# Editing a minibinder against SLM4

Target, protein SLM4 from Cyberlindnera fabianii: MVMLVARNFDDLLRQGLTPVPTTSKIVHALTITQPSGTPLSTVTQANDTHSLTKVKMYALVAVRQGISEEVSRLEIEDKDVYCCLVPGTQLGVVAVCEKGYPQGIIIKRMRNLRENLTELKKFEIDEEYGDGY

Starting design, a 94-residue minibinder: DSKKIKKLLKKLDSLISKAKKFFKKHIKPKFGISDEEVDDFFSILGSYLKNLIKKNAGRKITLNFIIKEFKEIMKSFVSPGDVDDLFSKLKFFQ

Here is the predicted structure of the unmutated complex.
């Protein structure tokens, strides 16, 4: 069950990594995180140099900025970091984008992911009791 | 005031530098993380806290507010005991 669930989230998140013809800029990573910044699922570009620790840190500061169902944006260092809340959960969807990535595209993709992730509530766990992957 | 913000940013730079040195010496060995990962962690943290200071320039922002946010972020990444140990070593008015 847990492996099948993680595989399904990865497939959904990968849609947001698809290249766009209007720019060479990329989405480095997409992740689904708990309020603590602990990831449930993370996908990255092939050969991306961002460690999971680095992605976790970007996600944490984006959530700390303030999270709501509306997609918000944080400019930090050389990245644009977008996040939104999955409705009915405490989970955030976070995208780590190259600075200047087209806002309209990533916001639309995150809205679609948010809508497609309606089953996340089944798999939300308390960090104090989470001993599964 | 611009002068107050510049003073807070300078104090934050000092706090980040001291915290990074402490982290590399006393905490990094416990977690098996690289110097590069520590550098990235504090770079991102520092940038976020600087943005927080700048965004709140027209409000009553204090060093204590910045330290509180710093501490809360650290708790999400390392154990609370290690956070407490770090901040006990940084008690000199940061």
């Amino acid at each position: 069950m847990v492996m099948l669930v993680a595989r399904n989230f990865d497939d959904l998140l990968r849609q947001g990594l698809t290249p766009v013809p209007t720019t060479s800029k990329i989405v480095h990573a997409l992740t689904i995180t708990q309020p603590s910044g602990t990831p449930l699922s993370t996908v990255t570009q092939a050969n991306d140099t961002h460690s999971l620790t680095k992605v976790k840190m970007y996600a944490l500061v984006a959530v700390r900025q303030g999270i709501s169902e509306e997609v918000s944006r944080l400019e930090i260092e050389d990245k644009d970091v977008y996040c939104c809340l999955v409705p009915g959960t405490q989970l955030g969807v976070v995208a780590v984008c190259e600075k200047g990535y087209p806002q309209g595209i990533i916001i639309k993709r995150m809205r679609n992911l948010r809508e497609n992730l309606t089953e996340l509530k089944k798999f939300e766990i308390d960090e104090e009791y989470g001993d599964g992957y | 005031d611009s002068k107050k913000i510049k003073k807070l940013l300078k104090k934050l730079d000092s706090l980040i530098s001291k915290a990074k040195k402490f982290f590399k010496k006393h905490i990094k060995p416990k977690f098996g993380i690289s110097d590069e990962e520590v550098d990235d962690f504090f770079s991102i943290l520092g940038s976020y806290l600087k943005n927080l200071i700048k965004k709140n320039a027209g409000r009553k922002i204090t060093l204590n507010f910045i330290i509180k946010e710093f501490k809360e972020i650290m708790k999400s990444f390392v154990s609370p005991g290690d956070v407490d140990d770090l901040f006990s070593k940084l008690k000199f008015f940061q």

The site centred on a helical stretch of the target from Thr53 to Gln65, with Glu75, Ile76 and Glu77 alongside. The binder met it with its second and third helices. All structures and binding outcomes here were computed, and none was measured. Each mutant was made from, and compared with, the best design so far, called the template.

## 1. N51V + S76Q

With N51V + S76Q, predicted affinity rose. In binder helix 2, Asn51 had hydrogen-bonded to the backbone of target Glu75, whereas valine only grazed Leu74 and Glu75. In helix 3, Ser76 had hardly reached the target, and the longer glutamine rested against its Leu60. That reach may have helped, although the edits were not separated. Both entered the template.

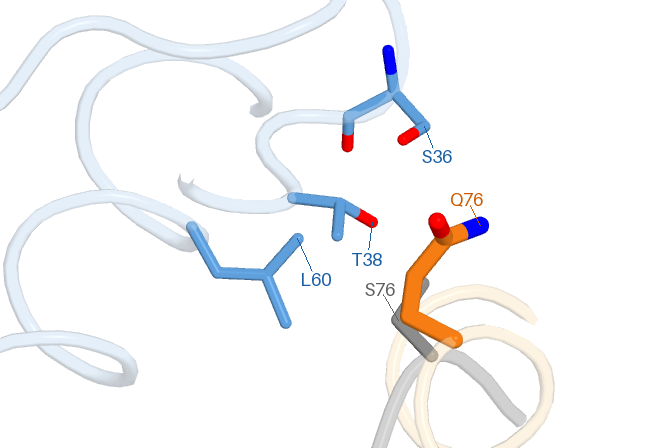
S76Q near target Ser36, Thr38 and Leu60, with the old side chain gray, the new one orange and target residues blue. Each close-up shows one of several predicted models, with close polar atoms joined by dashes; the discussion ignores those that don't recur across predictions.

## 2. E37H + F41Y + E69M

E37H + F41Y + E69M made the modelled interaction much weaker, and the binder could not be placed reliably. In the template, binder Glu37 and Phe41 of helix 2 had engaged target Thr53 and Met57 respectively, while Glu69 of helix 3 formed a salt bridge with target Arg64. Methionine cannot keep that charge pair, but any of the edits could have contributed.

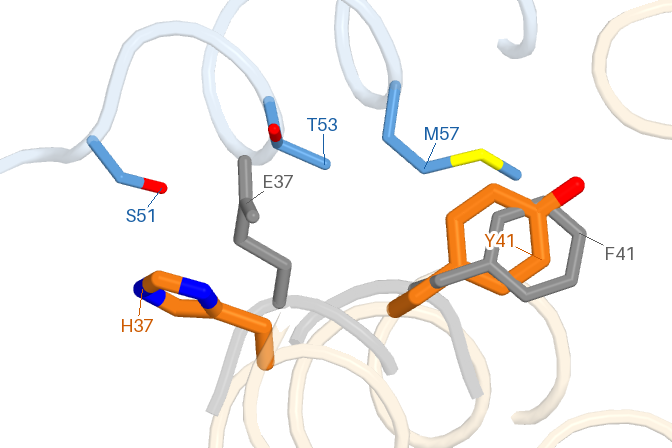
F41Y and E37H with target Ser51, Thr53 and Met57.

## 3. E37K + E69A + I73T

Predicted affinity fell sharply for E37K + E69A + I73T, leaving the binding geometry uncertain. The edits reversed the charge beside target Thr53, removed the acid paired with Arg64, and put a small polar residue in helix 3 where binder Ile73 had leaned on target Met57 and Arg64. Their separate costs were unknown.

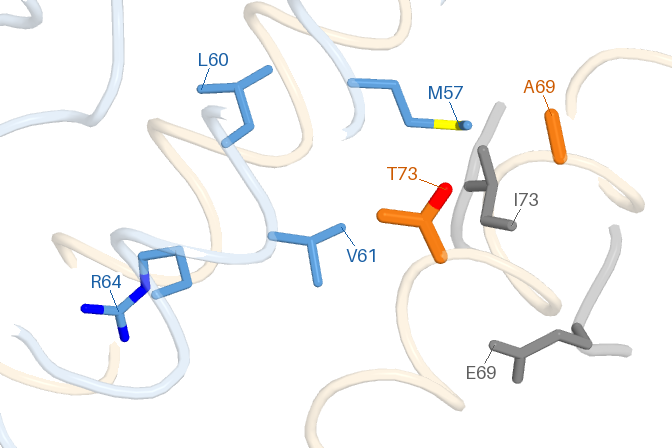
I73T and E69A with target Met57, Leu60, Val61 and Arg64.

## 4. E37D

E37D alone left predicted affinity essentially unchanged. The shorter acid stayed against target Thr53, while its hydrogen bond moved from Thr53 to Ser51. One hydroxyl partner apparently served as well as the other. The template kept Glu37.

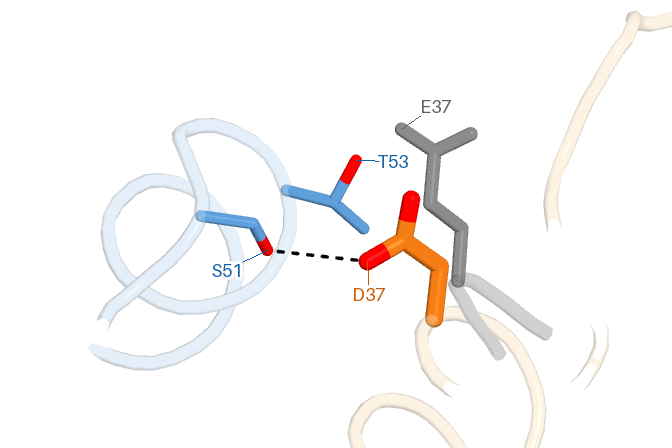
E37D beside target Ser51 and Thr53.

## 5. Y48M

The modelled interaction became far weaker with Y48M, and no dependable complex emerged. Binder Tyr48, in helix 2, had lain against target Val61. Methionine is also hydrophobic, so the loss suggested that this spot needed the broad, rigid face of a ring.

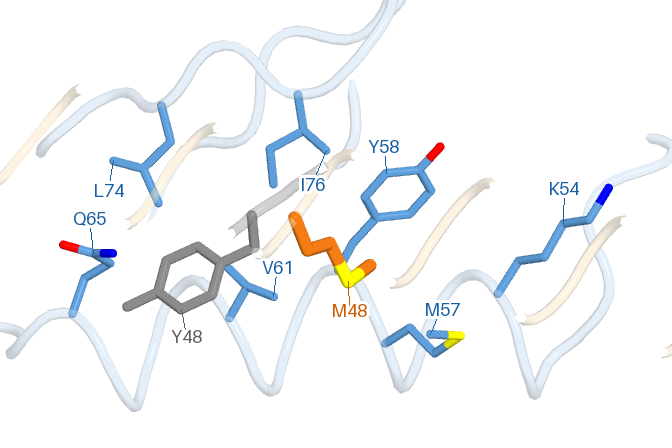
Y48M among target Lys54, Met57, Tyr58, Val61, Gln65, Leu74 and Ile76.

## 6. S43N + F77H

S43N + F77H lowered predicted affinity. In helix 2, binder Ser43 had hydrogen-bonded to target Glu77, which asparagine merely brushed. In helix 3, binder Phe77 had covered target Met57 and Leu60, and the more polar histidine largely let go of both. Either loss could have accounted for the decline.

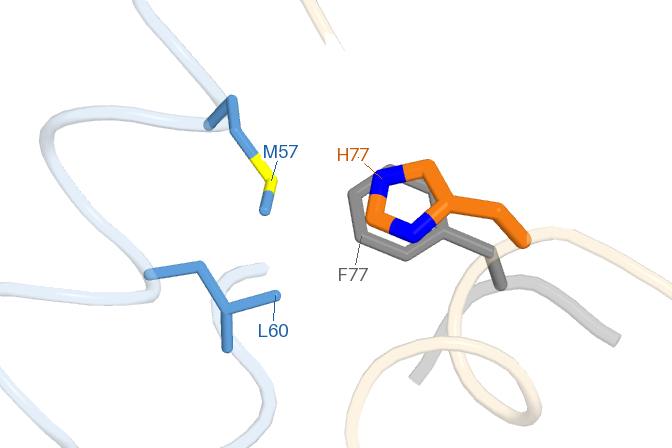
F77H next to target Met57 and Leu60.

## 7. F41I

F41I made the modelled interaction much stronger. Binder Phe41 had contacted target Met57, and isoleucine touched both Met57 and Thr53. Elsewhere, binder Ile44 gained target Val61, Tyr48 reached target Gln65, and Gln76 hydrogen-bonded to target Thr38. The compact, branched side chain probably let the helices seat more closely. This mutant became the template.

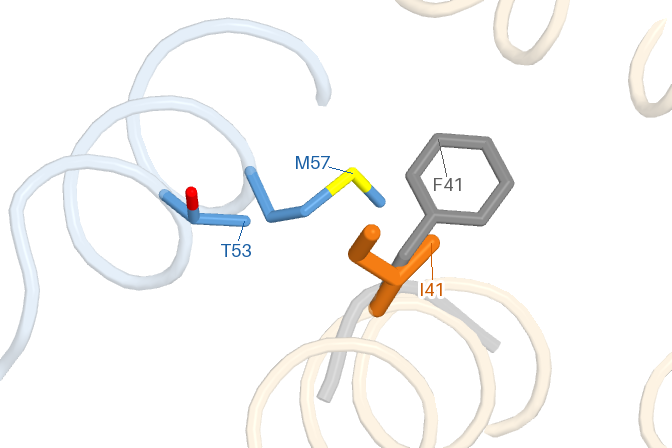
F41I with target Thr53 and Met57.

## 8. E37M + Y48R + E69K

For E37M + Y48R + E69K, predicted affinity dropped steeply. The binder adopted a different placement: its Met37 left target Thr53 for Tyr58 and Glu77, and its Arg48 met target Tyr133 instead of Val61, Arg64 and Gln65. Binder Lys69 found no lasting partner. Two new positive charges at positions that had faced target Arg64 plausibly disfavored the original arrangement.

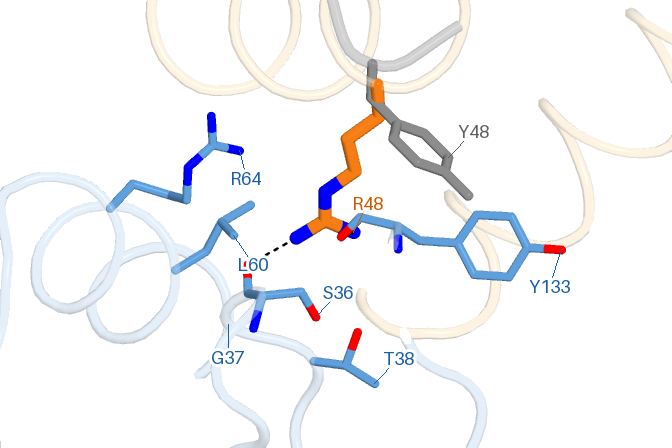
Y48R, with the old binder laid onto the new pose, near target Ser36, Gly37, Thr38, Leu60, Arg64 and Tyr133.

## 9. L63V

L63V made no appreciable difference to the modelled interaction. Neither leucine nor valine at this helix 3 position engaged the target consistently. Binder Ile73 lost contact with target Arg64 at no evident cost, and the edit was not kept.

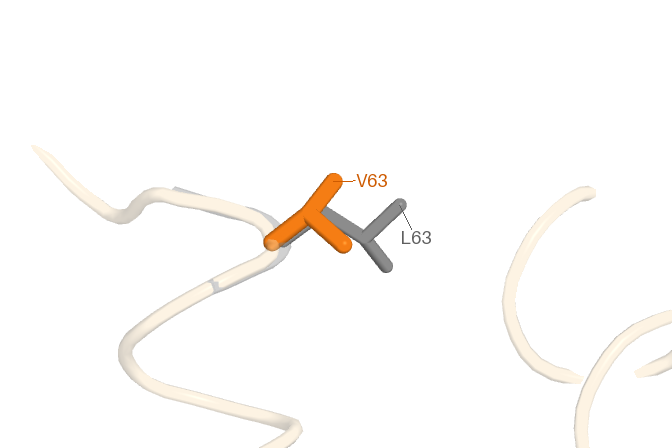
L63V, with no target residue close enough to draw.

## 10. E72P + I73V

Predicted affinity fell with E72P + I73V, both in helix 3. Proline kept the contact that binder Glu72 had made with target Arg64, but it carries no charge and tends to disturb helices. The smaller Val73 retained target Met57 and lost Arg64. Helix strain or thinner packing could have been responsible.

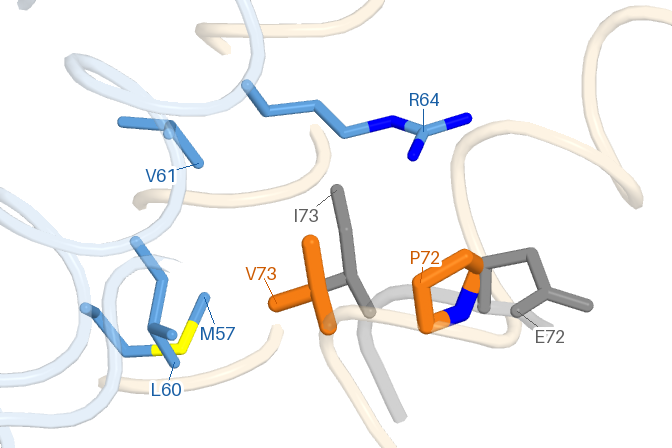
I73V and E72P with target Met57, Leu60, Val61 and Arg64.

## 11. D40R + S43E + E72Y

D40R + S43E + E72Y weakened the modelled interaction greatly and gave no trustworthy placement. Binder Asp40, in helix 2, had formed a salt bridge with target Lys54, and Ser43 had bonded to target Glu77. The replacements would have set like charges together at both spots, a likely penalty. The third edit also removed an acid beside target Arg64.

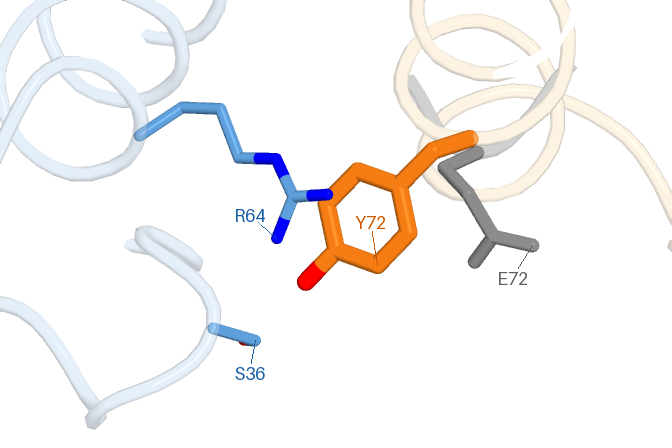
E72Y near target Ser36 and Arg64.

## 12. F77L

F77L raised predicted affinity. Binder Leu77 touched the same target residues as phenylalanine had, Lys56, Met57 and Leu60, while binder Ile73 lost Met57. The contacts alone did not explain the gain, though a smaller aliphatic group may have fitted the patch more comfortably. The edit joined the template.

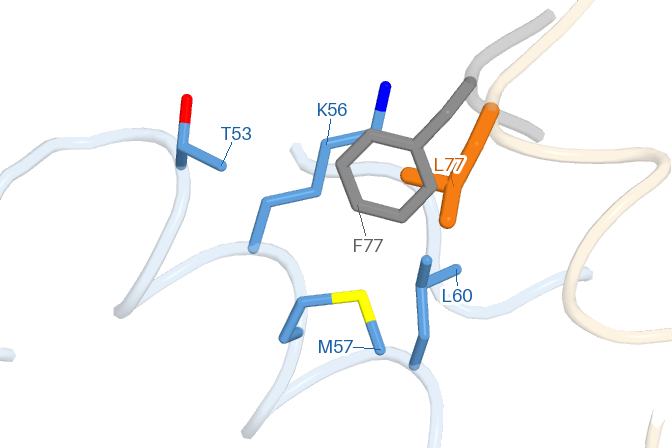
F77L with target Thr53, Lys56, Met57 and Leu60.

## 13. I44M

With I44M, the modelled interaction was much weaker. Binder Ile44, midway along helix 2, had nestled among target Lys54, Met57, Tyr58 and Val61. Methionine gave up Lys54 and extended to Ile76 and Glu77, while binder Glu72 lost target Arg64. Despite its reach, the flexible chain probably filled this spot less snugly.

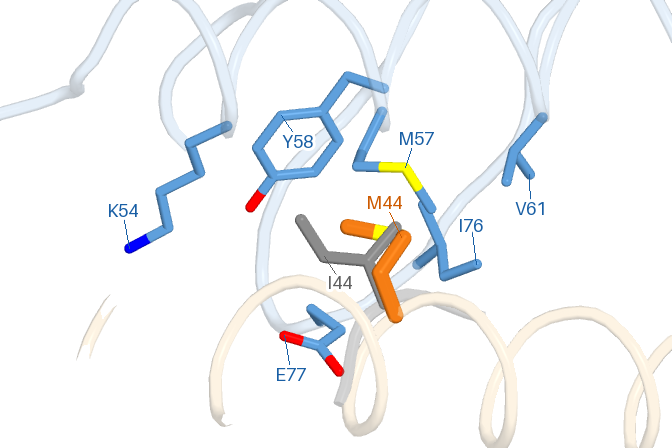
I44M among target Lys54, Met57, Tyr58, Val61, Ile76 and Glu77.

## 14. L77Y

Predicted affinity declined with L77Y. Binder Tyr77 kept leucine's partners and added hydrogen bonds to the backbone of target Thr53 and Met57. Some contacts appeared elsewhere too, but binder Ile44 lost target Val61. The bulky, polar ring may have disturbed the seating more than its new bonds repaid.

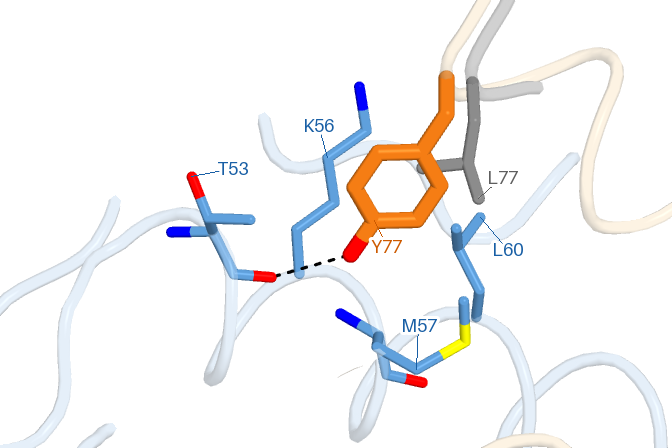
L77Y with target Thr53, Lys56, Met57 and Leu60.

## 15. I33Y + E37D + Y48W

I33Y + E37D + Y48W strengthened the modelled interaction. Binder position 33, in a loop, only skimmed target Thr53 before and after, and Asp37 kept glutamate's hydrogen bond to it. Binder Trp48 held target Val61 and Arg64 but gave up Gln65. Binder Ile73 gained target Leu60, while Ile44 lost target Lys54. The larger ring was a plausible contributor, but was not tested alone. All three edits were carried forward.

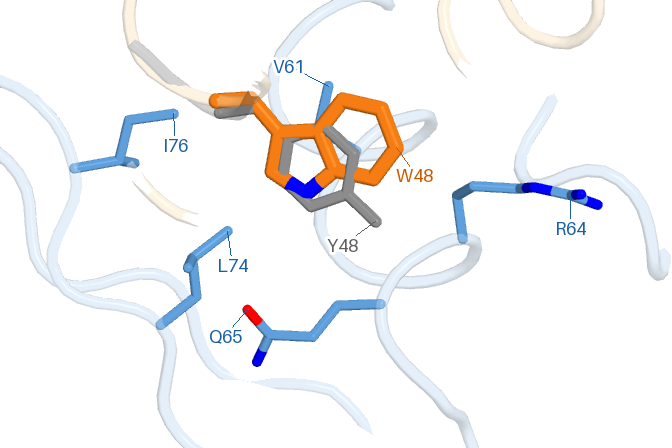
Y48W with target Val61, Arg64, Gln65, Leu74 and Ile76.

## 16. D40L + I41Q + S47T

A large fall in predicted affinity followed D40L + I41Q + S47T, and the binder's position became unclear. These helix 2 edits removed the acid paired with target Lys54, put a polar group against Met57, and added a methyl where binder Ser47 had touched target Ile76 and hydrogen-bonded to Glu77. No single cause could be assigned.

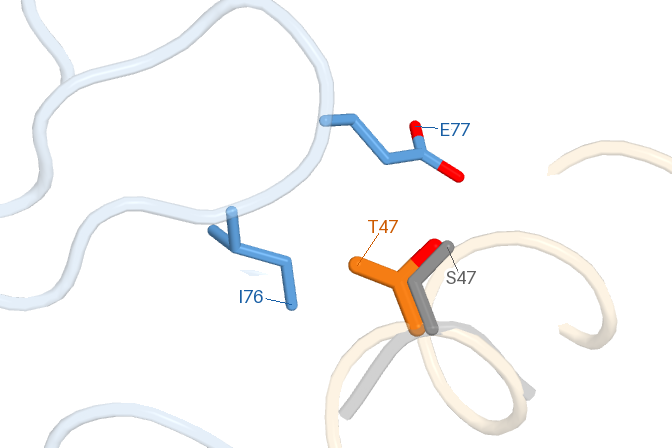
S47T, with the mutant laid onto the earlier design's pose, near target Ile76 and Glu77.

## 17. I44M

On the updated template, I44M gave a weaker modelled interaction. Methionine kept isoleucine's contacts with target Met57, Tyr58 and Val61 and added Ile76 and Glu77, while binder Trp48 gained target Gln65 and Leu74. The loss was milder than in mutant 13, but again suggested that shape mattered more than reach.

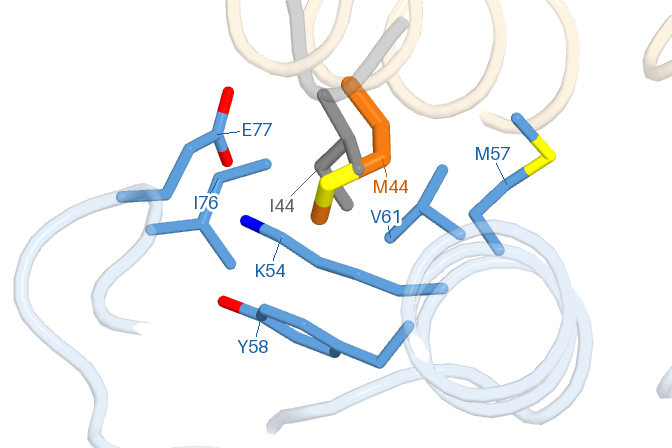
I44M with target Lys54, Met57, Tyr58, Val61, Ile76 and Glu77.

## 18. W48F + K68E

Predicted affinity held steady with W48F + K68E. Binder Phe48 preserved the contacts with target Val61 and Arg64 and added Gln65, while Ile73 lost target Leu60. Position 68, in helix 3, stayed clear of the interface with either charge. The smaller ring thus seemed adequate, but the template was retained.

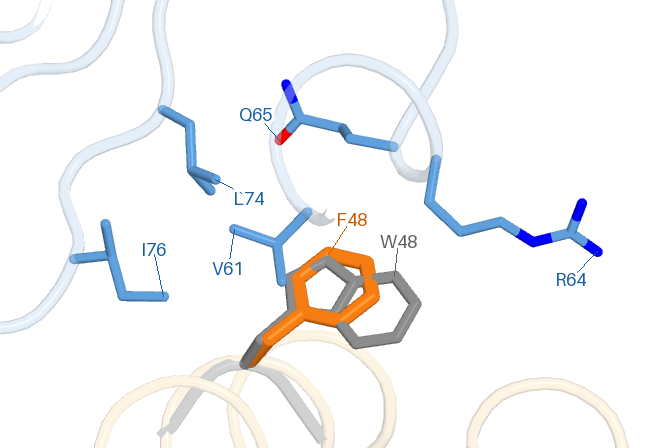
W48F with target Val61, Arg64, Gln65, Leu74 and Ile76.

## 19. Q76H

The modelled interaction was about the same after Q76H. Histidine lost binder Gln76's hydrogen bonds to target Ser36 and Thr38, yet still rested on Ser36 and Leu60 and kept the backbone bond to Lys56. Binder Trp48 gained a hydrogen bond to target Gln65. The lost bonds were apparently dispensable or offset, and Gln76 stayed.

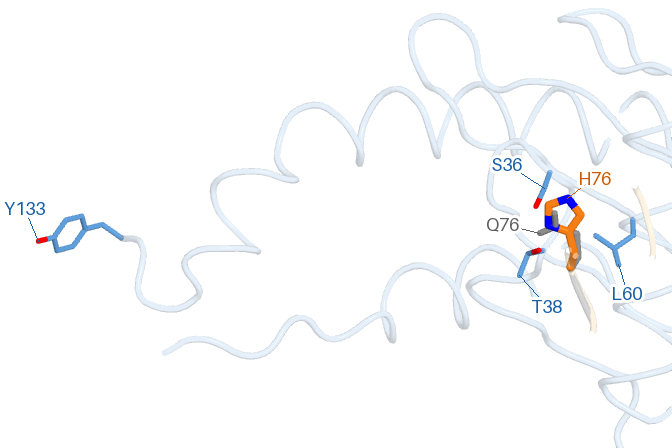
Q76H near target Ser36, Thr38, Leu60 and Tyr133.

## The final design

Mutant 15 was the best overall, with a confidently modelled interface and much higher predicted affinity than the start. It carried I33Y + E37D + F41I + Y48W + N51V + S76Q + F77L.

Final sequence: DSKKIKKLLKKLDSLISKAKKFFKKHIKPKFGYSDEDVDDIFSILGSWLKVLIKKNAGRKITLNFIIKEFKEIMKQLVSPGDVDDLFSKLKFFQ

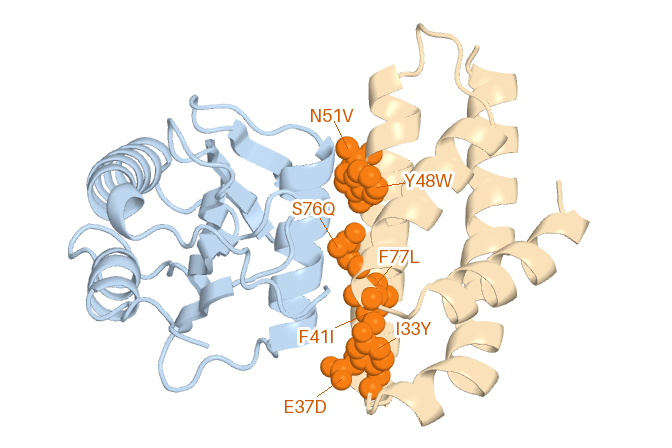
The final complex, with the target pale blue, the binder pale orange and side chains that differ from the start as orange spheres.

## What the predictions favor

The predictions favored close hydrophobic packing over target Met57, Tyr58, Leu60 and Val61. Binder positions 41 and 77 did better with isoleucine and leucine, respectively, than with phenylalanine, and position 44 preferred isoleucine to methionine. Ile73 completed this core. Position 48 appeared to need an aromatic ring against target Val61 and Arg64, with tyrosine, tryptophan and phenylalanine all workable.

Around the core, the best models paired binder Asp40 with target Lys54, Glu69 with target Arg64, and Ser43 and Ser47 with target Glu77. Every mutant that altered these predicted anchors fared worse, though each also carried other edits. Binder position 37 accepted either acid near target Thr53, and position 76 accepted glutamine or histidine against target Leu60.

The clearest things to avoid were methionine at binder positions 44 and 48 and tyrosine at 77. Combined edits also argued against like charges facing target Lys54, Arg64 or Glu77, polar residues in the core, and proline in helix 3. Extra contacts did not by themselves raise predicted affinity, and a well-fitting side chain appeared to count for more.